Side-chain recognition between a nanobody and an actinomycete regulator domain

The starting design was a 118-residue nanobody set against a largely helical target, the HTH-type transcriptional regulator MT1864/Rv1816-like C-terminal domain-containing protein from Actinomycetes. All structures and binding effects here were computed, and none has been tested by experiment.

Target sequence: MVAHVLDELADRVAAALAGRAGKDALVAFATAYREFAKAHPGRYAATQPRLDPQKATPEVVAAGRRHAELTRAILRGYGVPESEQTPAVRLLSSTFHGYVTLEIAGGFAHTGDVDASWSRILDALDVTLRNWPTD

Starting nanobody: QVQLQESGGGLVQAGGSLRLSCAASGSTSDGDYRGWYRQAPGKEREFVAAIDSGGSTQYADSVKGRFTISRDNAKNTVYLQMNSLKPEDTAVYYCAVVVSLFPMEAYWGQGTQVTVSS

Residues are numbered sequentially along each chain, without an antibody numbering scheme. The nanobody's CDR3 loop lay across the target's helices, from Val61 and Arg72 to Val89 and Ser93. Framework residues Tyr37 and Phe47, with Gln58 of CDR2, met a target loop at Pro53 and Gln54. Each variant was made from, and compared with, the best design so far, called the template.

1. The first variant had aspartate in place of Leu101, a CDR3 residue resting on the target's Leu51. It ranked worse and was set aside. No reliable binding geometry emerged, perhaps because a charged group is a poor partner for a nonpolar neighbor.

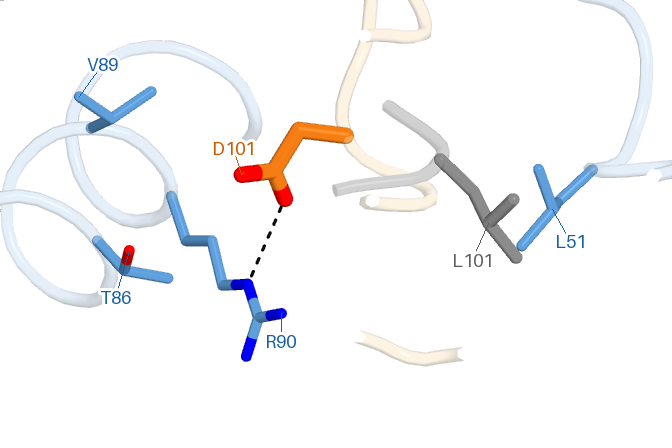
Aspartate in place of Leu101 near the target's Leu51, Thr86, Val89 and Arg90, with the old side chain gray, the new one orange and target residues blue. The close-ups each come from a single predicted structure, whose polar contacts are dashed; the description keeps to bonds found in a majority of the models.

2. Tyrosine was put in place of CDR3's Pro103, which touched the target's Val89 and Ser93. The predicted effect was positive, and this became the template. The nanobody shifted, with Tyr103 against the target's Leu6, Thr47 and His67 and Leu101 moving to Thr86 and Val89. The large ring probably reached surface unavailable to proline, though the shift may also have contributed.

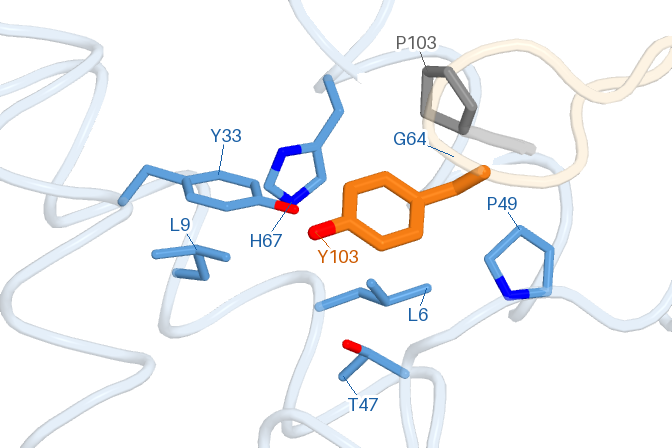
Tyrosine in place of Pro103, with the target's Leu6, Thr47 and His67.

3. Glu105 of CDR3 lay against the target's Arg65 and formed a salt bridge with Arg72. With glycine in its place, the variant ranked far worse and could not be positioned with confidence. Losing the charge pairing and loosening the backbone were both plausible causes.

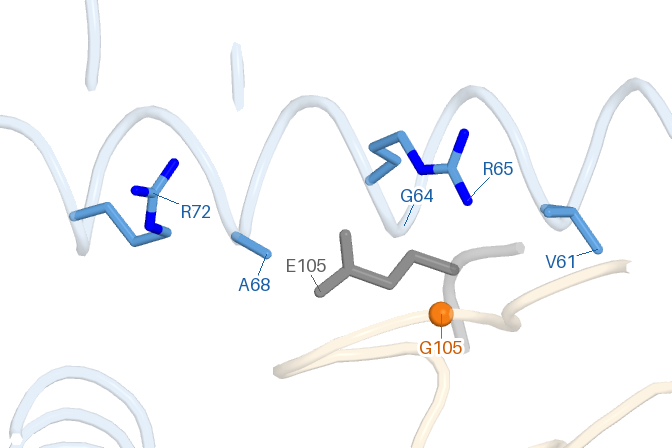
Glycine in place of Glu105, with the target's Arg65 and Arg72.

4. Valine in place of Tyr103 removed the ring that met the target's Leu6, Thr47 and His67. The modelled interaction got much weaker. The pose was uncertain, and valine was presumably too short to span those residues.

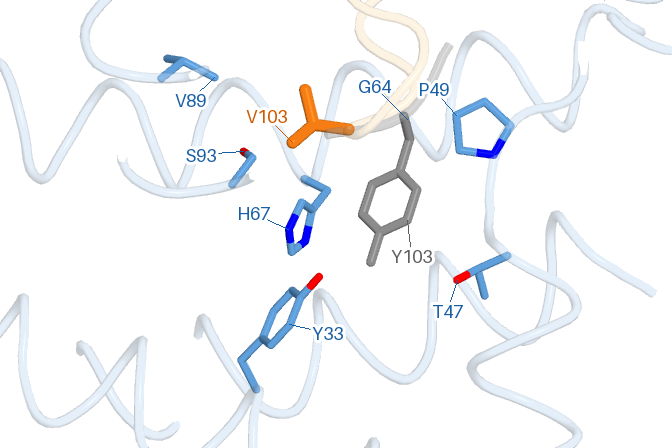
Valine in place of Tyr103, with the target's Thr47, Gly64 and His67.

5. Two swaps came together: lysine in place of CDR2's Gln58, which touched the target's Pro53 and hydrogen-bonded to Gln54, and isoleucine in place of CDR3's Met104, which touched Leu51, Lys55 and Ala56. The pair ranked worse, and neither was kept. Lys58 traded the hydrogen bond for a salt bridge to the target's Asp52, Ile104 lost Lys55, and the binder's Glu44 came near the like-charged target Glu59. The effects of the two swaps could not be separated.

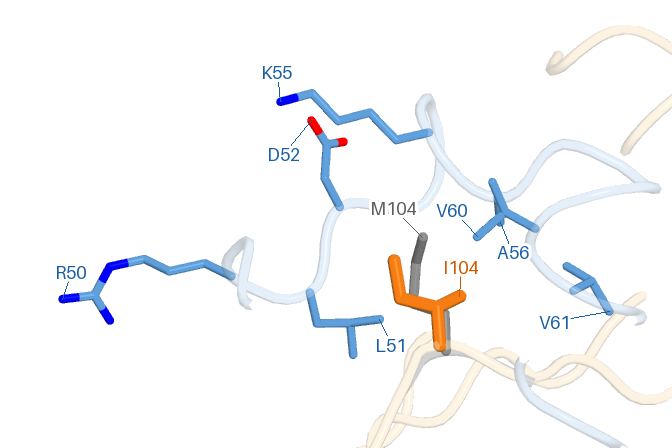
Isoleucine in place of Met104, with the target's Leu51, Lys55 and Ala56.

6. Glutamine was tried in place of Tyr103, the binder's contact with Leu6, Thr47 and His67 of the target. This variant was expected to be a much weaker binder. It found no dependable placement, suggesting that a flexible polar chain could not stand in for a broad ring.

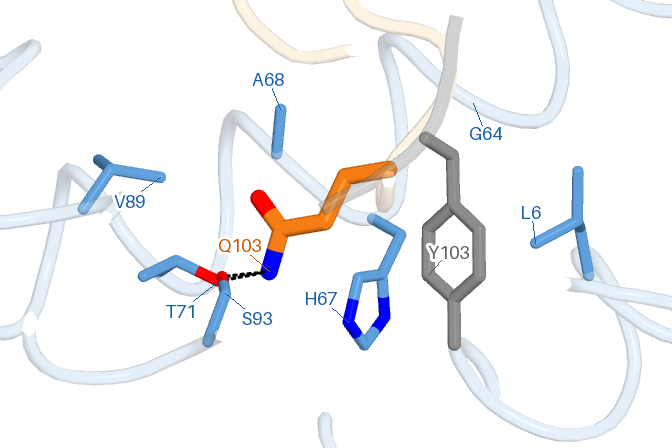
Glutamine in place of Tyr103, with the target's Leu6, Gly64 and His67.

7. Next came arginine in place of Ser100, a CDR3 residue touching the target's Leu51. The modelled interaction got stronger, and the swap was carried forward. Arg100 kept that contact and hydrogen-bonded to the target's Gln48 and Pro49 backbone, while its own backbone bonded to Arg90. Its length and multiple hydrogen-bond donors probably suited the start of this target loop.

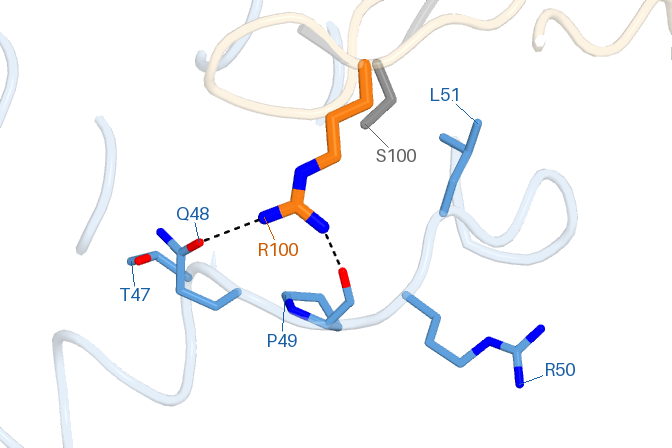
Arginine in place of Ser100, with the target's Gln48, Pro49 and Leu51.

8. Phe102 of CDR3 occupied a largely nonpolar pocket lined by the target's Phe29, Tyr33, Thr71, Val89, Leu92, Ser93 and Phe96. Asparagine in its place had a negative predicted effect. Asn102 made only a hydrogen bond to Thr71, apparently poor compensation for the packing of an aromatic ring.

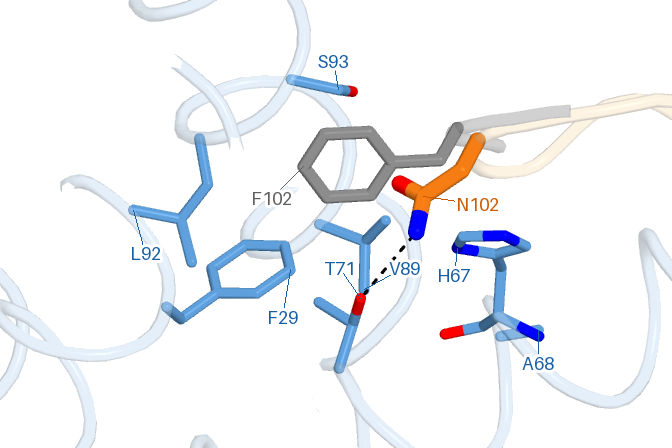
Asparagine in place of Phe102, with the target's Phe29, Thr71, Val89 and Leu92.

9. Threonine went in place of Tyr103, again changing the partner of the target's Leu6, Thr47 and His67. The variant ranked far worse. Thr103 reached only Leu6, and the binder's Arg100 lost its bond to Gln48. A hydroxyl without the ring seemed insufficient.

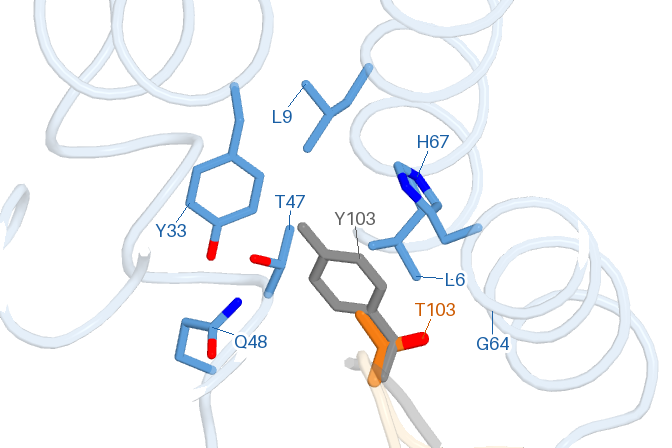
Threonine in place of Tyr103, with the target's Leu6, Thr47 and His67.

10. With glycine in place of Val98, a CDR3 residue that sat against the target's Ala56, the predicted effect was strongly negative. The complex could not be modelled convincingly. One small contact hardly explained so much, and valine may also have braced the base of CDR3.

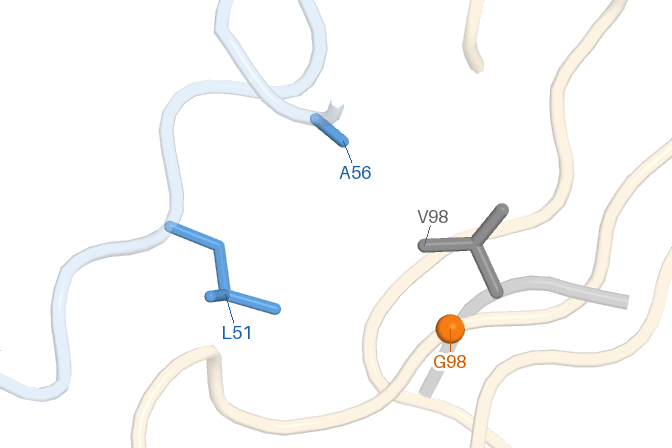
Glycine in place of Val98, with the target's Leu51 and Ala56.

11. Tryptophan in place of Leu101 enlarged a side chain lying on the target's Thr86 and Val89. A weaker binder was expected, and the leucine stayed. Trp101 touched the target's Ala68, Arg72, Gln85 and Val89, but neighboring Arg100 lost its bonds to Gln48 and Arg90. The extra bulk may have displaced CDR3.

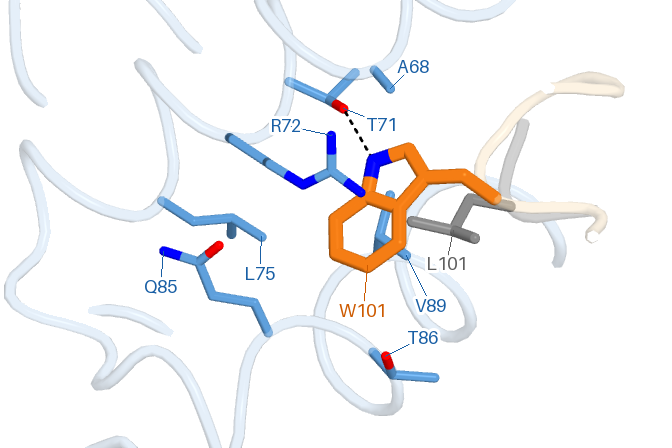
Tryptophan in place of Leu101, with the target's Ala68, Arg72, Gln85 and Val89.

12. The binder's Met104 nestled among the target's Leu51, Lys55, Ala56 and Val61. When glutamine was put in its place, the modelled interaction got far weaker. No trustworthy pose was found; glutamine has similar length, but its amide likely suited these mostly nonpolar surroundings poorly.

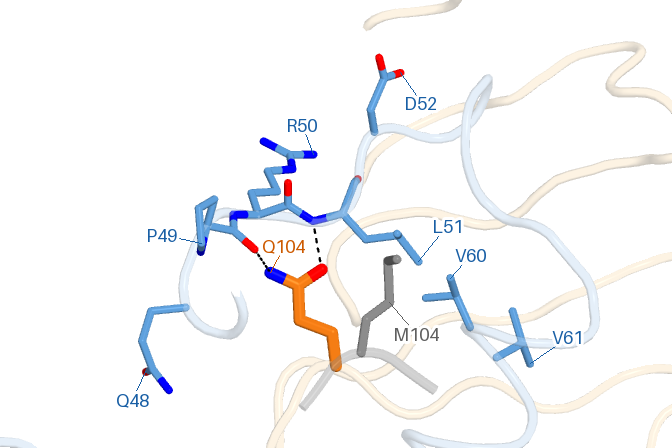
Glutamine in place of Met104, with the target's Leu51, Val60 and Val61.

13. Phenylalanine was placed in CDR3 in place of Val99, which only grazed the target's Leu51. The variant ranked better and became the template. Phe99 also just brushed Leu51, and elsewhere the binder's Glu105 gained the target's Gly64 while two other contacts lapsed. The contacts did not explain the gain.

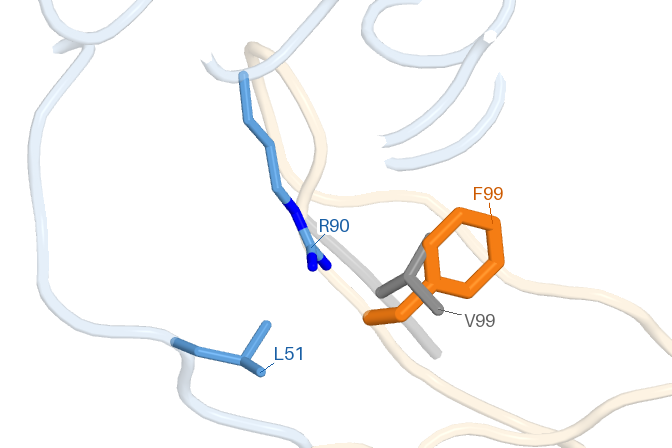
Phenylalanine in place of Val99, with the target's Leu51 and Arg90.

14. The binder's Arg100 hydrogen-bonded to the target's Gln48, Pro49 backbone and Arg90. For glutamine in its place, the predicted effect was negative. Gln100 merely rested on Leu51, as serine had, which suggested that arginine's reach and guanidinium group mattered more than polarity alone.

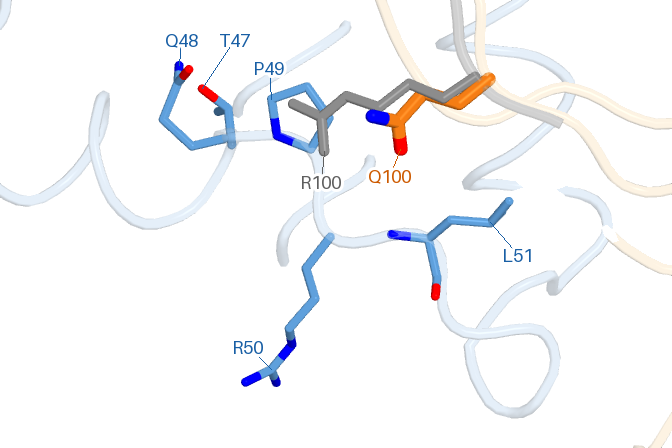
Glutamine in place of Arg100, with the target's Gln48, Pro49 and Leu51.

15. This variant combined isoleucine in place of Leu101, then touching the target's Thr86, with tryptophan in place of Phe102, in the pocket around the target's Phe29 and Tyr33. It was expected to be a stronger binder, and both swaps were kept. Ile101 added Val89, and Trp102 added His67, Thr71 and Phe96. The binder's Arg100 exchanged its bond to Gln48 for one to the Thr47 backbone. Fuller packing was a likely reason, but neither swap was tested alone.

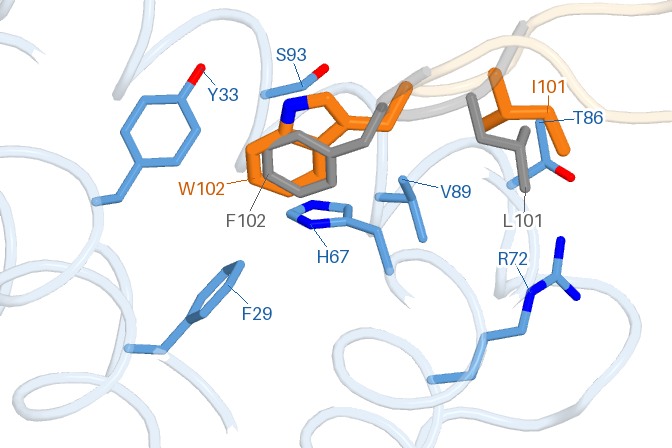
Isoleucine in place of Leu101 and tryptophan in place of Phe102, with the target's Phe29, Tyr33, His67, Thr86 and Val89.

16. Isoleucine in place of Tyr103 set an aliphatic chain where the ring met the target's Leu6, Thr47 and His67. The variant ranked far worse. Ile103 touched Leu6, Gly64 and His67 but missed Thr47, so nonpolar character apparently could not replace tyrosine's shape and reach.

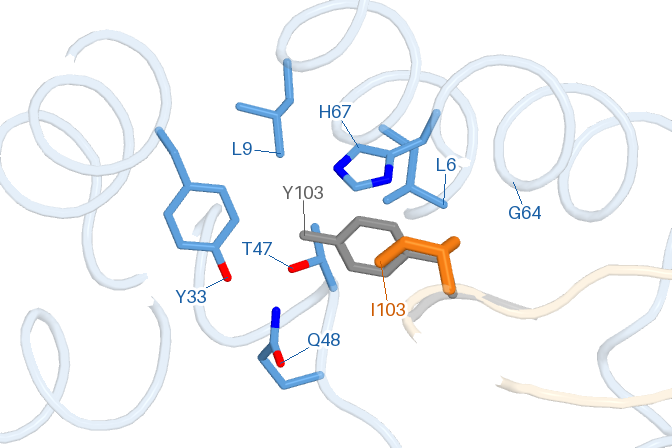
Isoleucine in place of Tyr103, with the target's Leu6, Thr47, Gly64 and His67.

17. Phenylalanine was put in place of the binder's Tyr33, a CDR1 residue lying on the target's Leu51 and Pro53. The ranking was essentially unchanged, and the template kept tyrosine. Phe33 made the same contacts, implying that the hydroxyl contributed little.

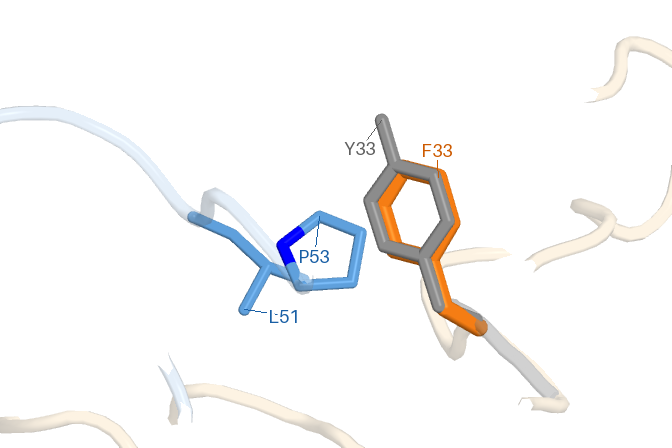
Phenylalanine in place of the binder's Tyr33, with the target's Leu51 and Pro53.

The best design overall was variant 15, carrying Phe99, Arg100, Ile101, Trp102 and Tyr103. It ranked far better than the start, and its interface was predicted with confidence.

Final nanobody: QVQLQESGGGLVQAGGSLRLSCAASGSTSDGDYRGWYRQAPGKEREFVAAIDSGGSTQYADSVKGRFTISRDNAKNTVYLQMNSLKPEDTAVYYCAVVFRIWYMEAYWGQGTQVTVSS

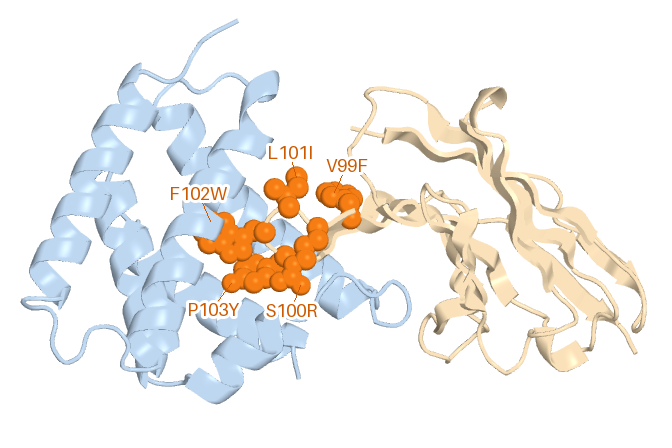
The whole final complex, with the target pale blue, the binder pale orange and side chains that differ from the start as orange spheres.

Against this target, the predictions favored an interface carried by CDR3, with two adjacent aromatics: a large ring at 102 in the pocket around the target's Phe29, Tyr33 and Phe96, and tyrosine at 103 across Leu6, Thr47 and His67. They favored arginine at binder position 100 for hydrogen bonds to the target backbone, a medium aliphatic chain at 101, methionine at 104 beside the target's Leu51, and glutamate at 105 near its arginines, finally paired with Arg65. Phenylalanine at 99 was preferred for unclear reasons, and either ring tried at binder position 33 served. The predictions disfavored glycine at 98 or 105, aspartate or tryptophan at 101, amide side chains at 100, 102 or 104, and every nonaromatic residue tried at 103.